The target is a nitroreductase domain-containing protein from Streptomyces.

Target sequence: MPKSPLPETQADVLNVIRTRTVLRNYAPETIDDALVDRMLECMLAAPTASNKQAWSFVVVRDPANVRLLRAFSPGIIGTPSFVVVACVDRRLTAGLTGEISRKIYETSKLCVAMAVENLLLSAHALGFGGCPVSSFREEVLRHLLGLPEALEPVLLVPVGRAAQPPTPSDRRDKNEVISYEVWGNRTAEPAA

Starting binder sequence: MKKVIEQVAKKYGILDSDLEFVEKVQIGDNIDYAFDTPDSRIIAAANKKTEEVLATWLYPNGII

The predicted pose of the binder on its target:
Amino acid sequence: MPKSPLPETQADVLNVIRTRTVLRNYAPETIDDALVDRMLECMLAAPTASNKQAWSFVVVRDPANVRLLRAFSPGIIGTPSFVVVACVDRRLTAGLTGEISRKIYETSKLCVAMAVENLLLSAHALGFGGCPVSSFREEVLRHLLGLPEALEPVLLVPVGRAAQPPTPSDRRDKNEVISYEVWGNRTAEPAA
Amino acid sequence: MKKVIEQVAKKYGILDSDLEFVEKVQIGDNIDYAFDTPDSRIIAAANKKTEEVLATWLYPNGII
């Protein structure tokens, strides 16, 4: 007897993760608000330390503002449909001092990176793509976006539809990067 | 902007004509300029009145 097909939505998550690649050149397109909202919801589902959510995001969609932002953010190569500016937000942990404050700040950058990865994955699942960008003039971004001192921009994420198919990145052999039990042991099977 | 271009070109040892204007933004008493060269983007902060270049940043093409 033929097997039932897998549910489309659940079967595709591993394929989305494995096929997502950096996109830096975009077709001209205004992405529908409902699709942008879905991507942002996925982004905000990322984990945070003790659910502190010490992050804040600015979504830039106006073409004139995208152009200004791109000019001072050299890692944005093409002209995206929108840009997400991902920040650590120290206002949401105000009142914490010393070692605790430092540890939450360090972890907040990791949480922002996980949120950005969720954004990139959801964009890919919806037929779009993006790139994490860390090359930008912080002072210019603060001015253009009205960022208060407590917000630290750490990544920009241009998003759009591919102008042309992106080239997947080569990956190192897993035997070069994965160790089992102790660093340097390249086999998954435990020693006898 | 001509004085800004001359200073930036001199600093990097390139021709004035290698710098193509992209955008500018005023921040307080300064204007930040973005220029393209054949292999980079250069951003320069200059005083808006004197046009003295106070700082520059060079980003090679392909940077993330």

All structures and changes in binding described here are computed predictions; none has been measured.

## Step 1: Trp57Glu

What happens when the starting binder receives Trp57Glu in strand 4?

Result: The mutation is predicted to be deleterious, and the starting design remains the current lead. Tryptophan rests against the target's Arg137, whereas glutamate hardly reaches it despite the complementary charge. The binder's Tyr59 also loses contact with that arginine, so packing appears to be surrendered without a salt bridge in return.

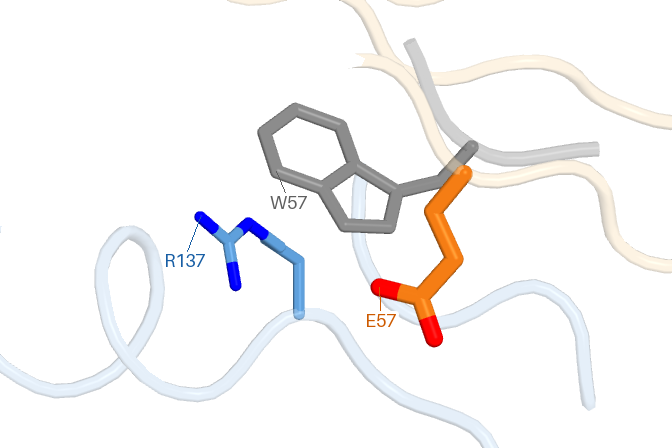
Trp57Glu beside target Arg137, with the old side chain gray, the new one orange and the target's residues blue. Here and below, any dashes link polar atoms that lie close in one sampled model; the discussion ignores those that don't recur across predictions.

## Step 2: Val25Tyr/Ala55Asp

How does the design fare with Val25Tyr/Ala55Asp, in strands 1 and 4?

Result: The pair comes out ahead in the prediction and becomes the current lead. Valine touches only the target's Phe72; tyrosine also reaches Leu68, Val140, His143 and Leu144, and hydrogen-bonds to His143 and the Leu144 backbone. A ring with a polar tip seems suited to this largely hydrophobic patch. The binder's Asp55 makes no lasting contact, though its Asp32 gains a salt bridge to target Arg137. This step cannot apportion the credit.

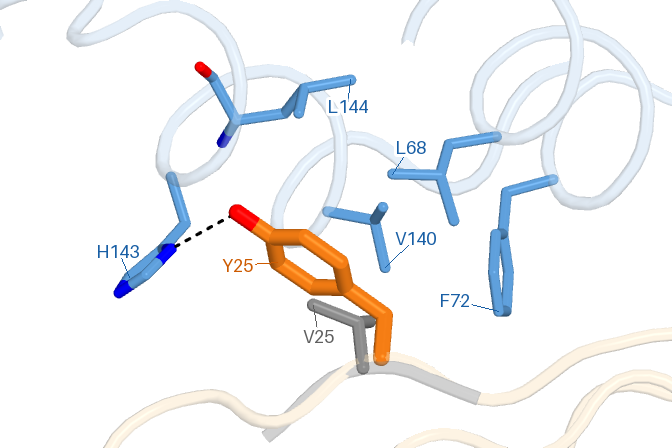
Val25Tyr among target Leu68, Phe72, Val140, His143 and Leu144.

## Step 3: Trp57Glu/Tyr59Leu

What does Trp57Glu/Tyr59Leu do in strand 4?

Result: It is predicted to be beneficial, and both mutations are carried forward. Glu57 now forms a salt bridge with the target's Arg137, despite lying near target Glu139, and the binder's Asp55 joins in. Leu59 keeps tyrosine's contact with target Pro74 but exchanges Ser135 for Phe136, while binder Pro60 takes over from Ile63 and Ile64 at Ser135. Glutamate's value may therefore depend on its neighbors.

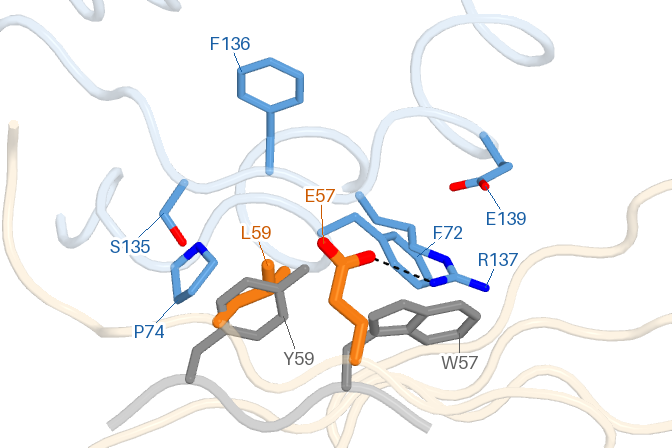
Trp57Glu/Tyr59Leu with target Pro74, Ser135, Phe136, Arg137 and Glu139.

## Step 4: Lys24Ile/Tyr25Gln

How does Lys24Ile/Tyr25Gln, in strand 1, compare with the current lead?

Result: It comes out behind in the prediction and is dropped. Position 24 only grazes the target with either side chain. Gln25 preserves much of tyrosine's packing and the hydrogen bond to target His143, but loses Leu68 and the bond to the Leu144 backbone, a plausible source of the decline.

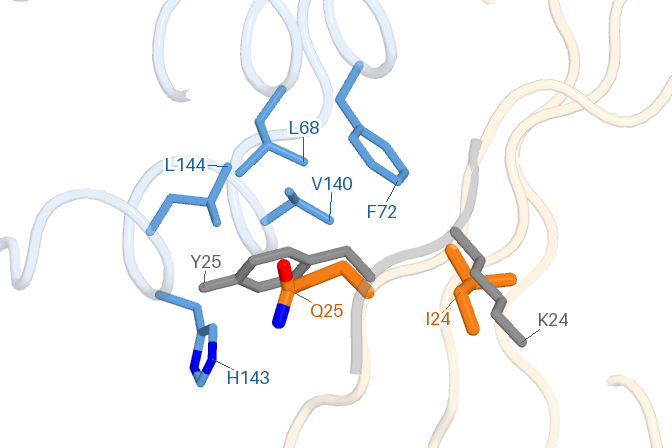
Lys24Ile/Tyr25Gln near target Leu68, Phe72, Val140, His143 and Leu144.

## Step 5: Ile63Val

What is the effect of Ile63Val in the binder's C-terminal loop?

Result: Predicted to be beneficial, this mutation joins the current lead. Valine retains isoleucine's contacts with the target's Arg24 and Cys131 and adds Gly75. The shorter branched side chain may settle more closely among these target loops.

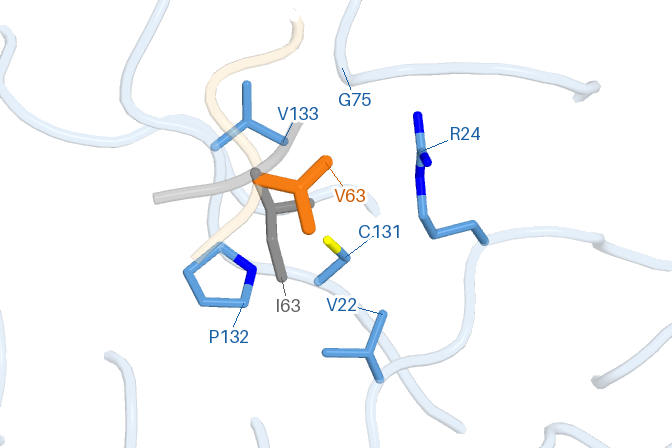
Ile63Val with target Val22, Arg24, Gly75, Cys131, Pro132 and Val133.

## Step 6: Tyr25Val/Leu59Tyr

What follows from Tyr25Val/Leu59Tyr, which restores the starting residues at both positions?

Result: The variant comes out far behind in the prediction, so the current lead stands. Val25 touches only the target's Phe72 and Leu144, without tyrosine's hydrogen bonds. Tyr59 bonds to the backbone of target Phe136 instead of packing against that residue, and the binder's loop loses the bonds from Pro60 to target Ser135 and from Asn61 to target Gly75. Both mutations may contribute.

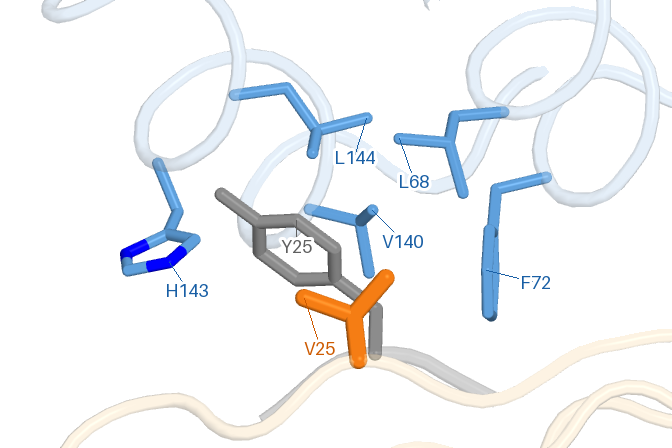
Tyr25Val beside target Leu68, Phe72, Val140, His143 and Leu144.

## Step 7: Tyr25Ser

How does Tyr25Ser, an exchange of one hydroxyl-bearing side chain for another, turn out?

Result: It is predicted to be strongly deleterious and is discarded. Serine still touches the target's Phe72 and Val140 but loses Leu68, His143 and Leu144. A regained backbone hydrogen bond from binder Gln26 to His143 does not compensate. This single mutation isolates the importance of Tyr25, whose ring probably both fills the patch and carries the hydroxyl to its partners.

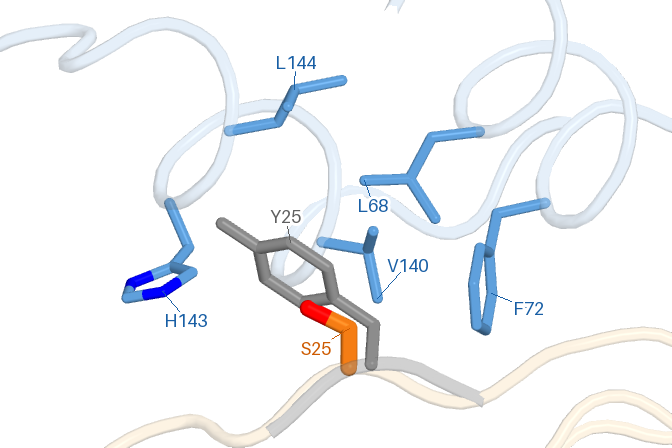
Tyr25Ser facing target Leu68, Phe72, Val140, His143 and Leu144.

## Step 8: Asp32Leu/Ile43Gln

What happens with Asp32Leu/Ile43Gln, in strands 2 and 3?

Result: In the prediction it falls far behind the current lead. Leu32 touches the target's Phe72 and Arg137 but gives up aspartate's salt bridge to that arginine and its contact with Val140. Gln43 keeps isoleucine's partners, Phe72 and Arg137, and adds a hydrogen bond to the latter. Binder Leu59 and Pro60 also release target Phe136 and Ser135, leaving several possible causes.

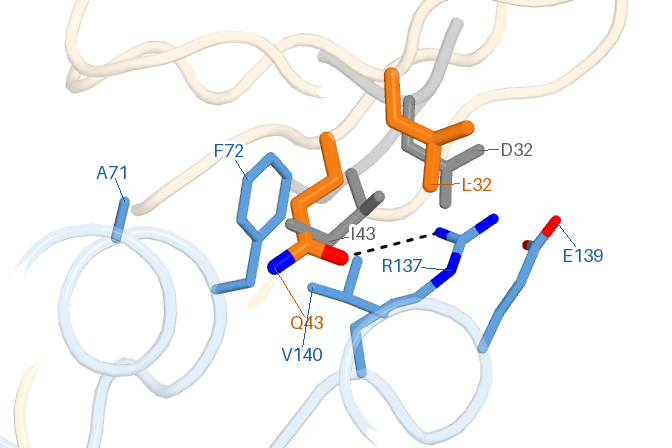
Asp32Leu/Ile43Gln with target Ala71, Phe72, Arg137, Glu139 and Val140.

## Step 9: Ile43Asp/Ile64Lys

How does the binder respond to Ile43Asp/Ile64Lys, in strand 3 and at the C-terminus?

Result: The pair is predicted to be strongly deleterious and is not kept. In the current lead, Ile43 lies against the target's Phe72 and Arg137, while Ile64 contacts Pro132 and Ser134 and pairs with the Pro132 backbone. The variant cannot be placed reliably on the target, so its contacts are unknown. Charges may be costly where hydrophobic side chains otherwise pack.

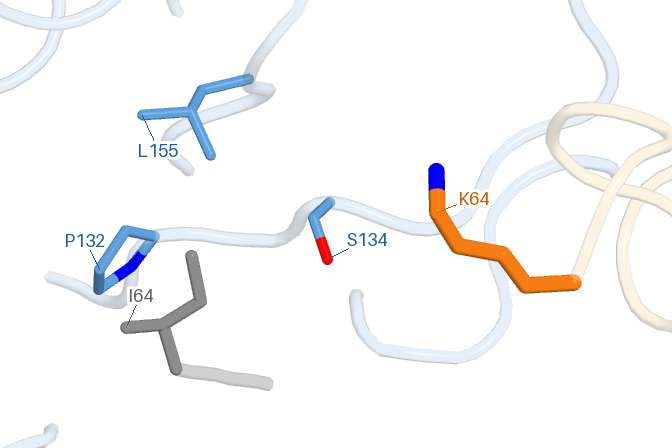
Ile64Lys, overlaid on the current lead's pose, near target Pro132, Ser134 and Leu155.

## Step 10: Val22Trp/Asp32Met

Where does Val22Trp/Asp32Met, in strands 1 and 2, leave the design?

Result: It comes out behind in the prediction and is set aside. Trp22 adds the target's Arg70 to valine's contact with Ala71. Met32 lies against target Phe72, Arg137, Glu139 and Val140 but cannot form aspartate's salt bridge. Despite the wider contact, nonpolar bulk may be a poor match for these charged neighbors.

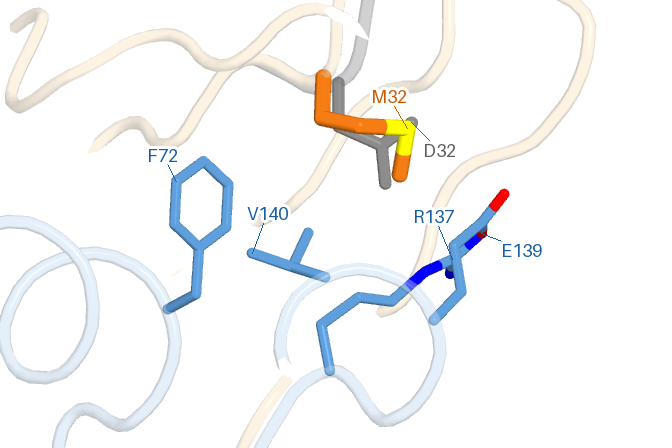
Asp32Met among target Phe72, Arg137, Glu139 and Val140.

## Step 11: Leu59Phe/Val63Ala

What does Leu59Phe/Val63Ala do in strand 4 and the following loop?

Result: The combination is predicted to be deleterious, leaving the current lead in place. Phe59 adds the target's Ser135 to leucine's Pro74 and Phe136, but Ala63 loses target Arg24 and Cys131 and only brushes Gly75. Binder Ile64 gains backbone hydrogen bonds as Pro60 and Asn61 lose theirs. Either the reduced packing or the rearranged loop could be responsible.

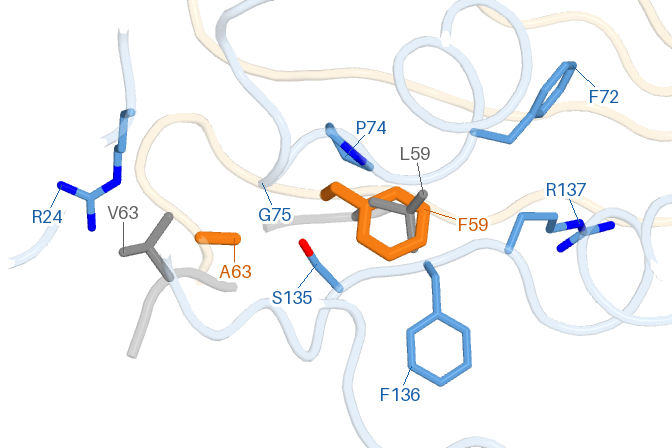
Leu59Phe/Val63Ala with target Arg24, Pro74, Gly75, Ser135 and Phe136.

## Step 12: Leu59Met

How does Leu59Met perform on its own?

Result: Methionine comes out behind in the prediction, so leucine stays. The longer side chain keeps the target's Pro74 and Phe136 and reaches Arg137. However, binder Asn61 and Gly62 lose their backbone bonds to target Gly75 and Ser134, suggesting that position 59 influences how the loop sits.

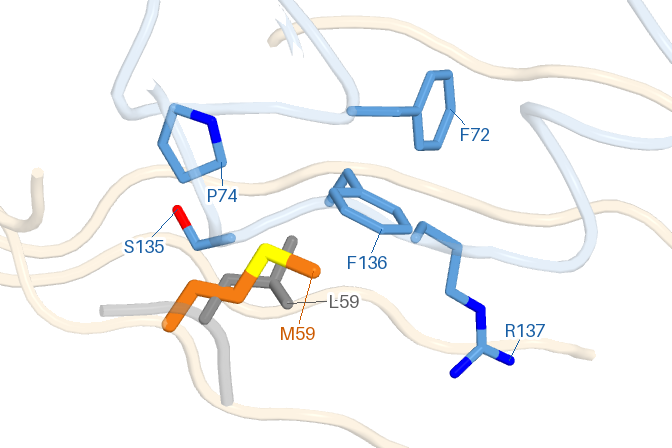
Leu59Met beside target Phe72, Pro74, Ser135, Phe136 and Arg137.

## Step 13: Asp32Leu/Tyr33Phe

What is the outcome of Asp32Leu/Tyr33Phe in strand 2?

Result: A strongly deleterious effect is predicted, and neither mutation is retained. Position 33 scarcely meets the target's Phe72 either way. Leu32 replaces the salt bridge with packing against target Arg137 and Glu139 and loses Val140, while binder Asn61 and Gly62 lose their backbone bonds. Together with step 8, this casts suspicion on leucine here, though neither step isolates it.

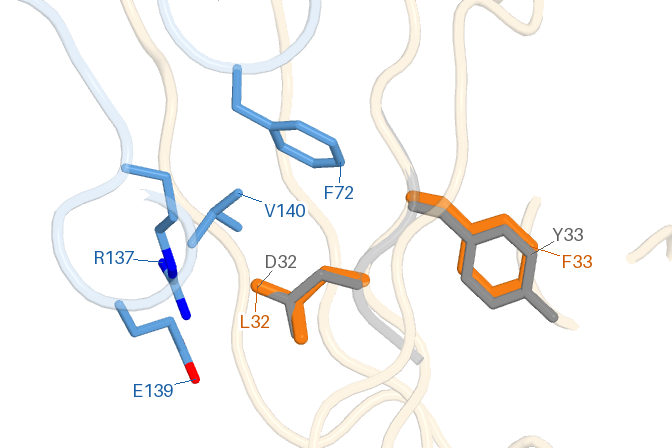
Asp32Leu/Tyr33Phe near target Phe72, Arg137, Glu139 and Val140.

## Step 14: Glu23Asp/Asp32Pro

How does Glu23Asp/Asp32Pro, in strands 1 and 2, compare?

Result: It is predicted to be roughly neutral, and the current lead is unchanged. Asp23 keeps only the target's Ala71, losing Leu68, Phe72 and the salt bridge to Arg67. Pro32 touches target Phe72, Glu139 and Val140 without bridging to Arg137, and binder Asn30 gains a hydrogen bond to Glu139. The contacts do not readily explain this tolerance, but neither salt bridge appears indispensable.

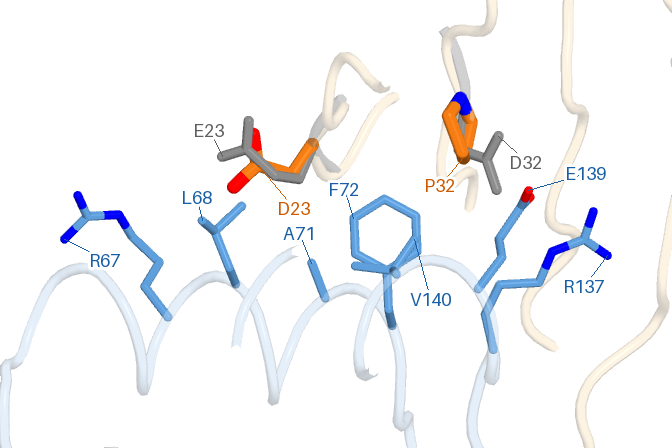
Glu23Asp/Asp32Pro with target Arg67, Leu68, Ala71, Phe72, Arg137, Glu139 and Val140.

## Step 15: Glu23Phe/Pro60Glu

What comes of Glu23Phe/Pro60Glu, in strand 1 and the C-terminal loop?

Result: The prediction puts this pair behind, and it is dropped. Phe23 retains packing with the target's Leu68, Ala71 and Phe72 but offers Arg67 no opposite charge. Glu60 keeps the backbone bond to target Ser135 without proline's packing. Since step 14 tolerates losing the Arg67 bridge, that loss alone may not explain the outcome.

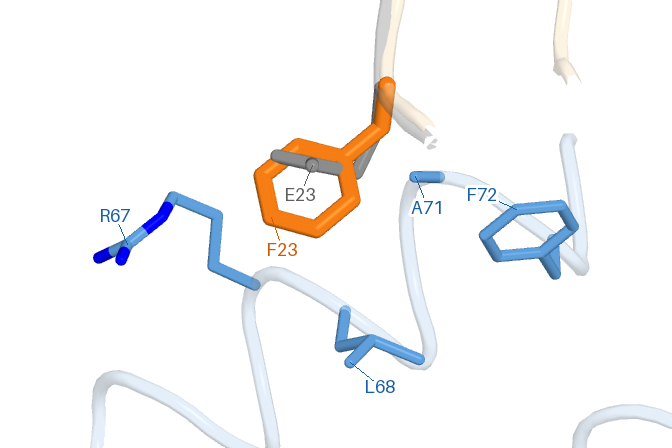
Glu23Phe beside target Arg67, Leu68, Ala71 and Phe72.

## Step 16: Pro60Gln

What happens with Pro60Gln alone?

Result: It comes out about level in the prediction, and proline stays. Glutamine loses the packing against the target's Ser135 but preserves the backbone hydrogen bond, which needs no particular side chain. Proline's ring therefore seems to contribute little.

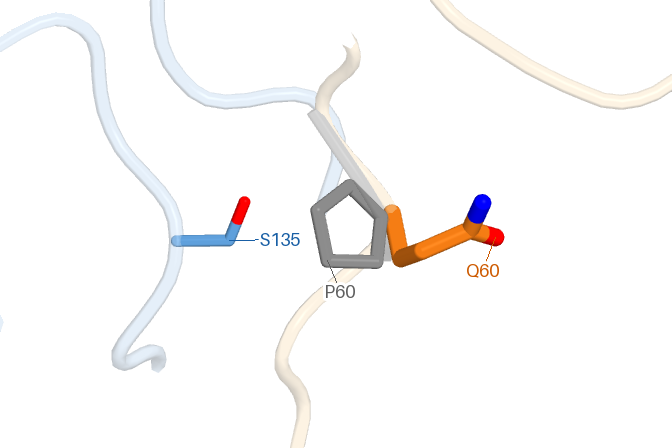
Pro60Gln next to target Ser135.

## Step 17: Leu59Tyr

How does Leu59Tyr fare as a single mutation?

Result: It is predicted to be deleterious and is not adopted. Tyrosine keeps the target's Pro74, adds Ser135 and trades packing against Phe136 for a bond to its backbone. Binder Asn61 loses its bond to target Gly75, as in every replacement of Leu59, so compact leucine may best accommodate the loop. The setback is smaller than in step 6, consistent with an added cost there from Tyr25Val.

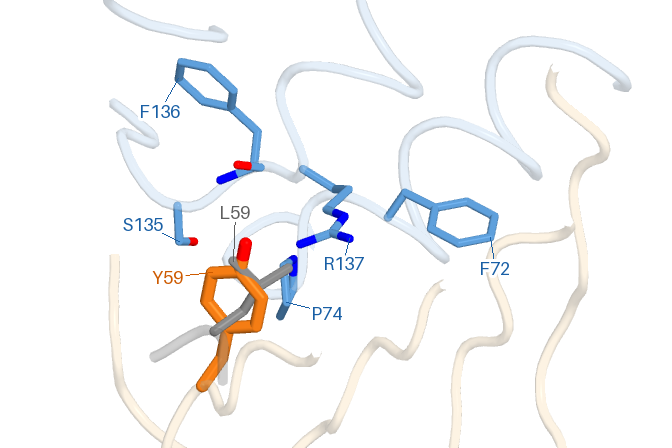
Leu59Tyr with target Phe72, Pro74, Ser135, Phe136 and Arg137.

## What this target wants

The best design carries Val25Tyr/Ala55Asp/Trp57Glu/Tyr59Leu/Ile63Val. It comes out far ahead of the start in the prediction, with a confidently modelled interface.

Final binder sequence: MKKVIEQVAKKYGILDSDLEFVEKYQIGDNIDYAFDTPDSRIIAAANKKTEEVLDTELLPNGVI

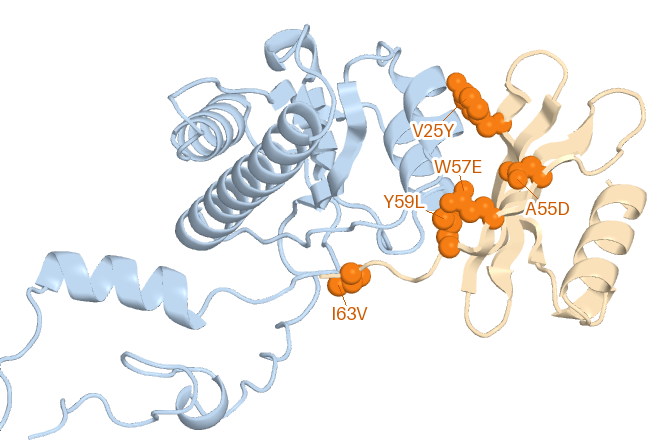
The final complex, with the target pale blue, the binder pale orange and side chains that differ from the start as orange spheres.

The predictions favor tyrosine at binder position 25, spanning the target's helical patch of Leu68, Phe72, Val140, His143 and Leu144. They also favor compact, branched hydrophobic residues against the target's loops: Leu59 on Pro74 and Phe136, and Val63 on Arg24, Gly75 and Cys131, alongside backbone hydrogen bonds from the binder's C-terminal loop.

The favored design surrounds target Arg137 with Asp32, Asp55, Glu57 and hydrophobic Ile43, and pairs Glu23 with target Arg67. Their individual benefits are not established: Glu57 alone is predicted to harm the starting design, and Glu23Asp/Asp32Pro is tolerated, as is glutamine at 60.

The predictions disfavor small side chains at 25 and longer or aromatic ones at 59. On the evidence of paired mutations only, they also disfavor leucine or methionine at 32, alanine at 63, and charges at 43 and 64.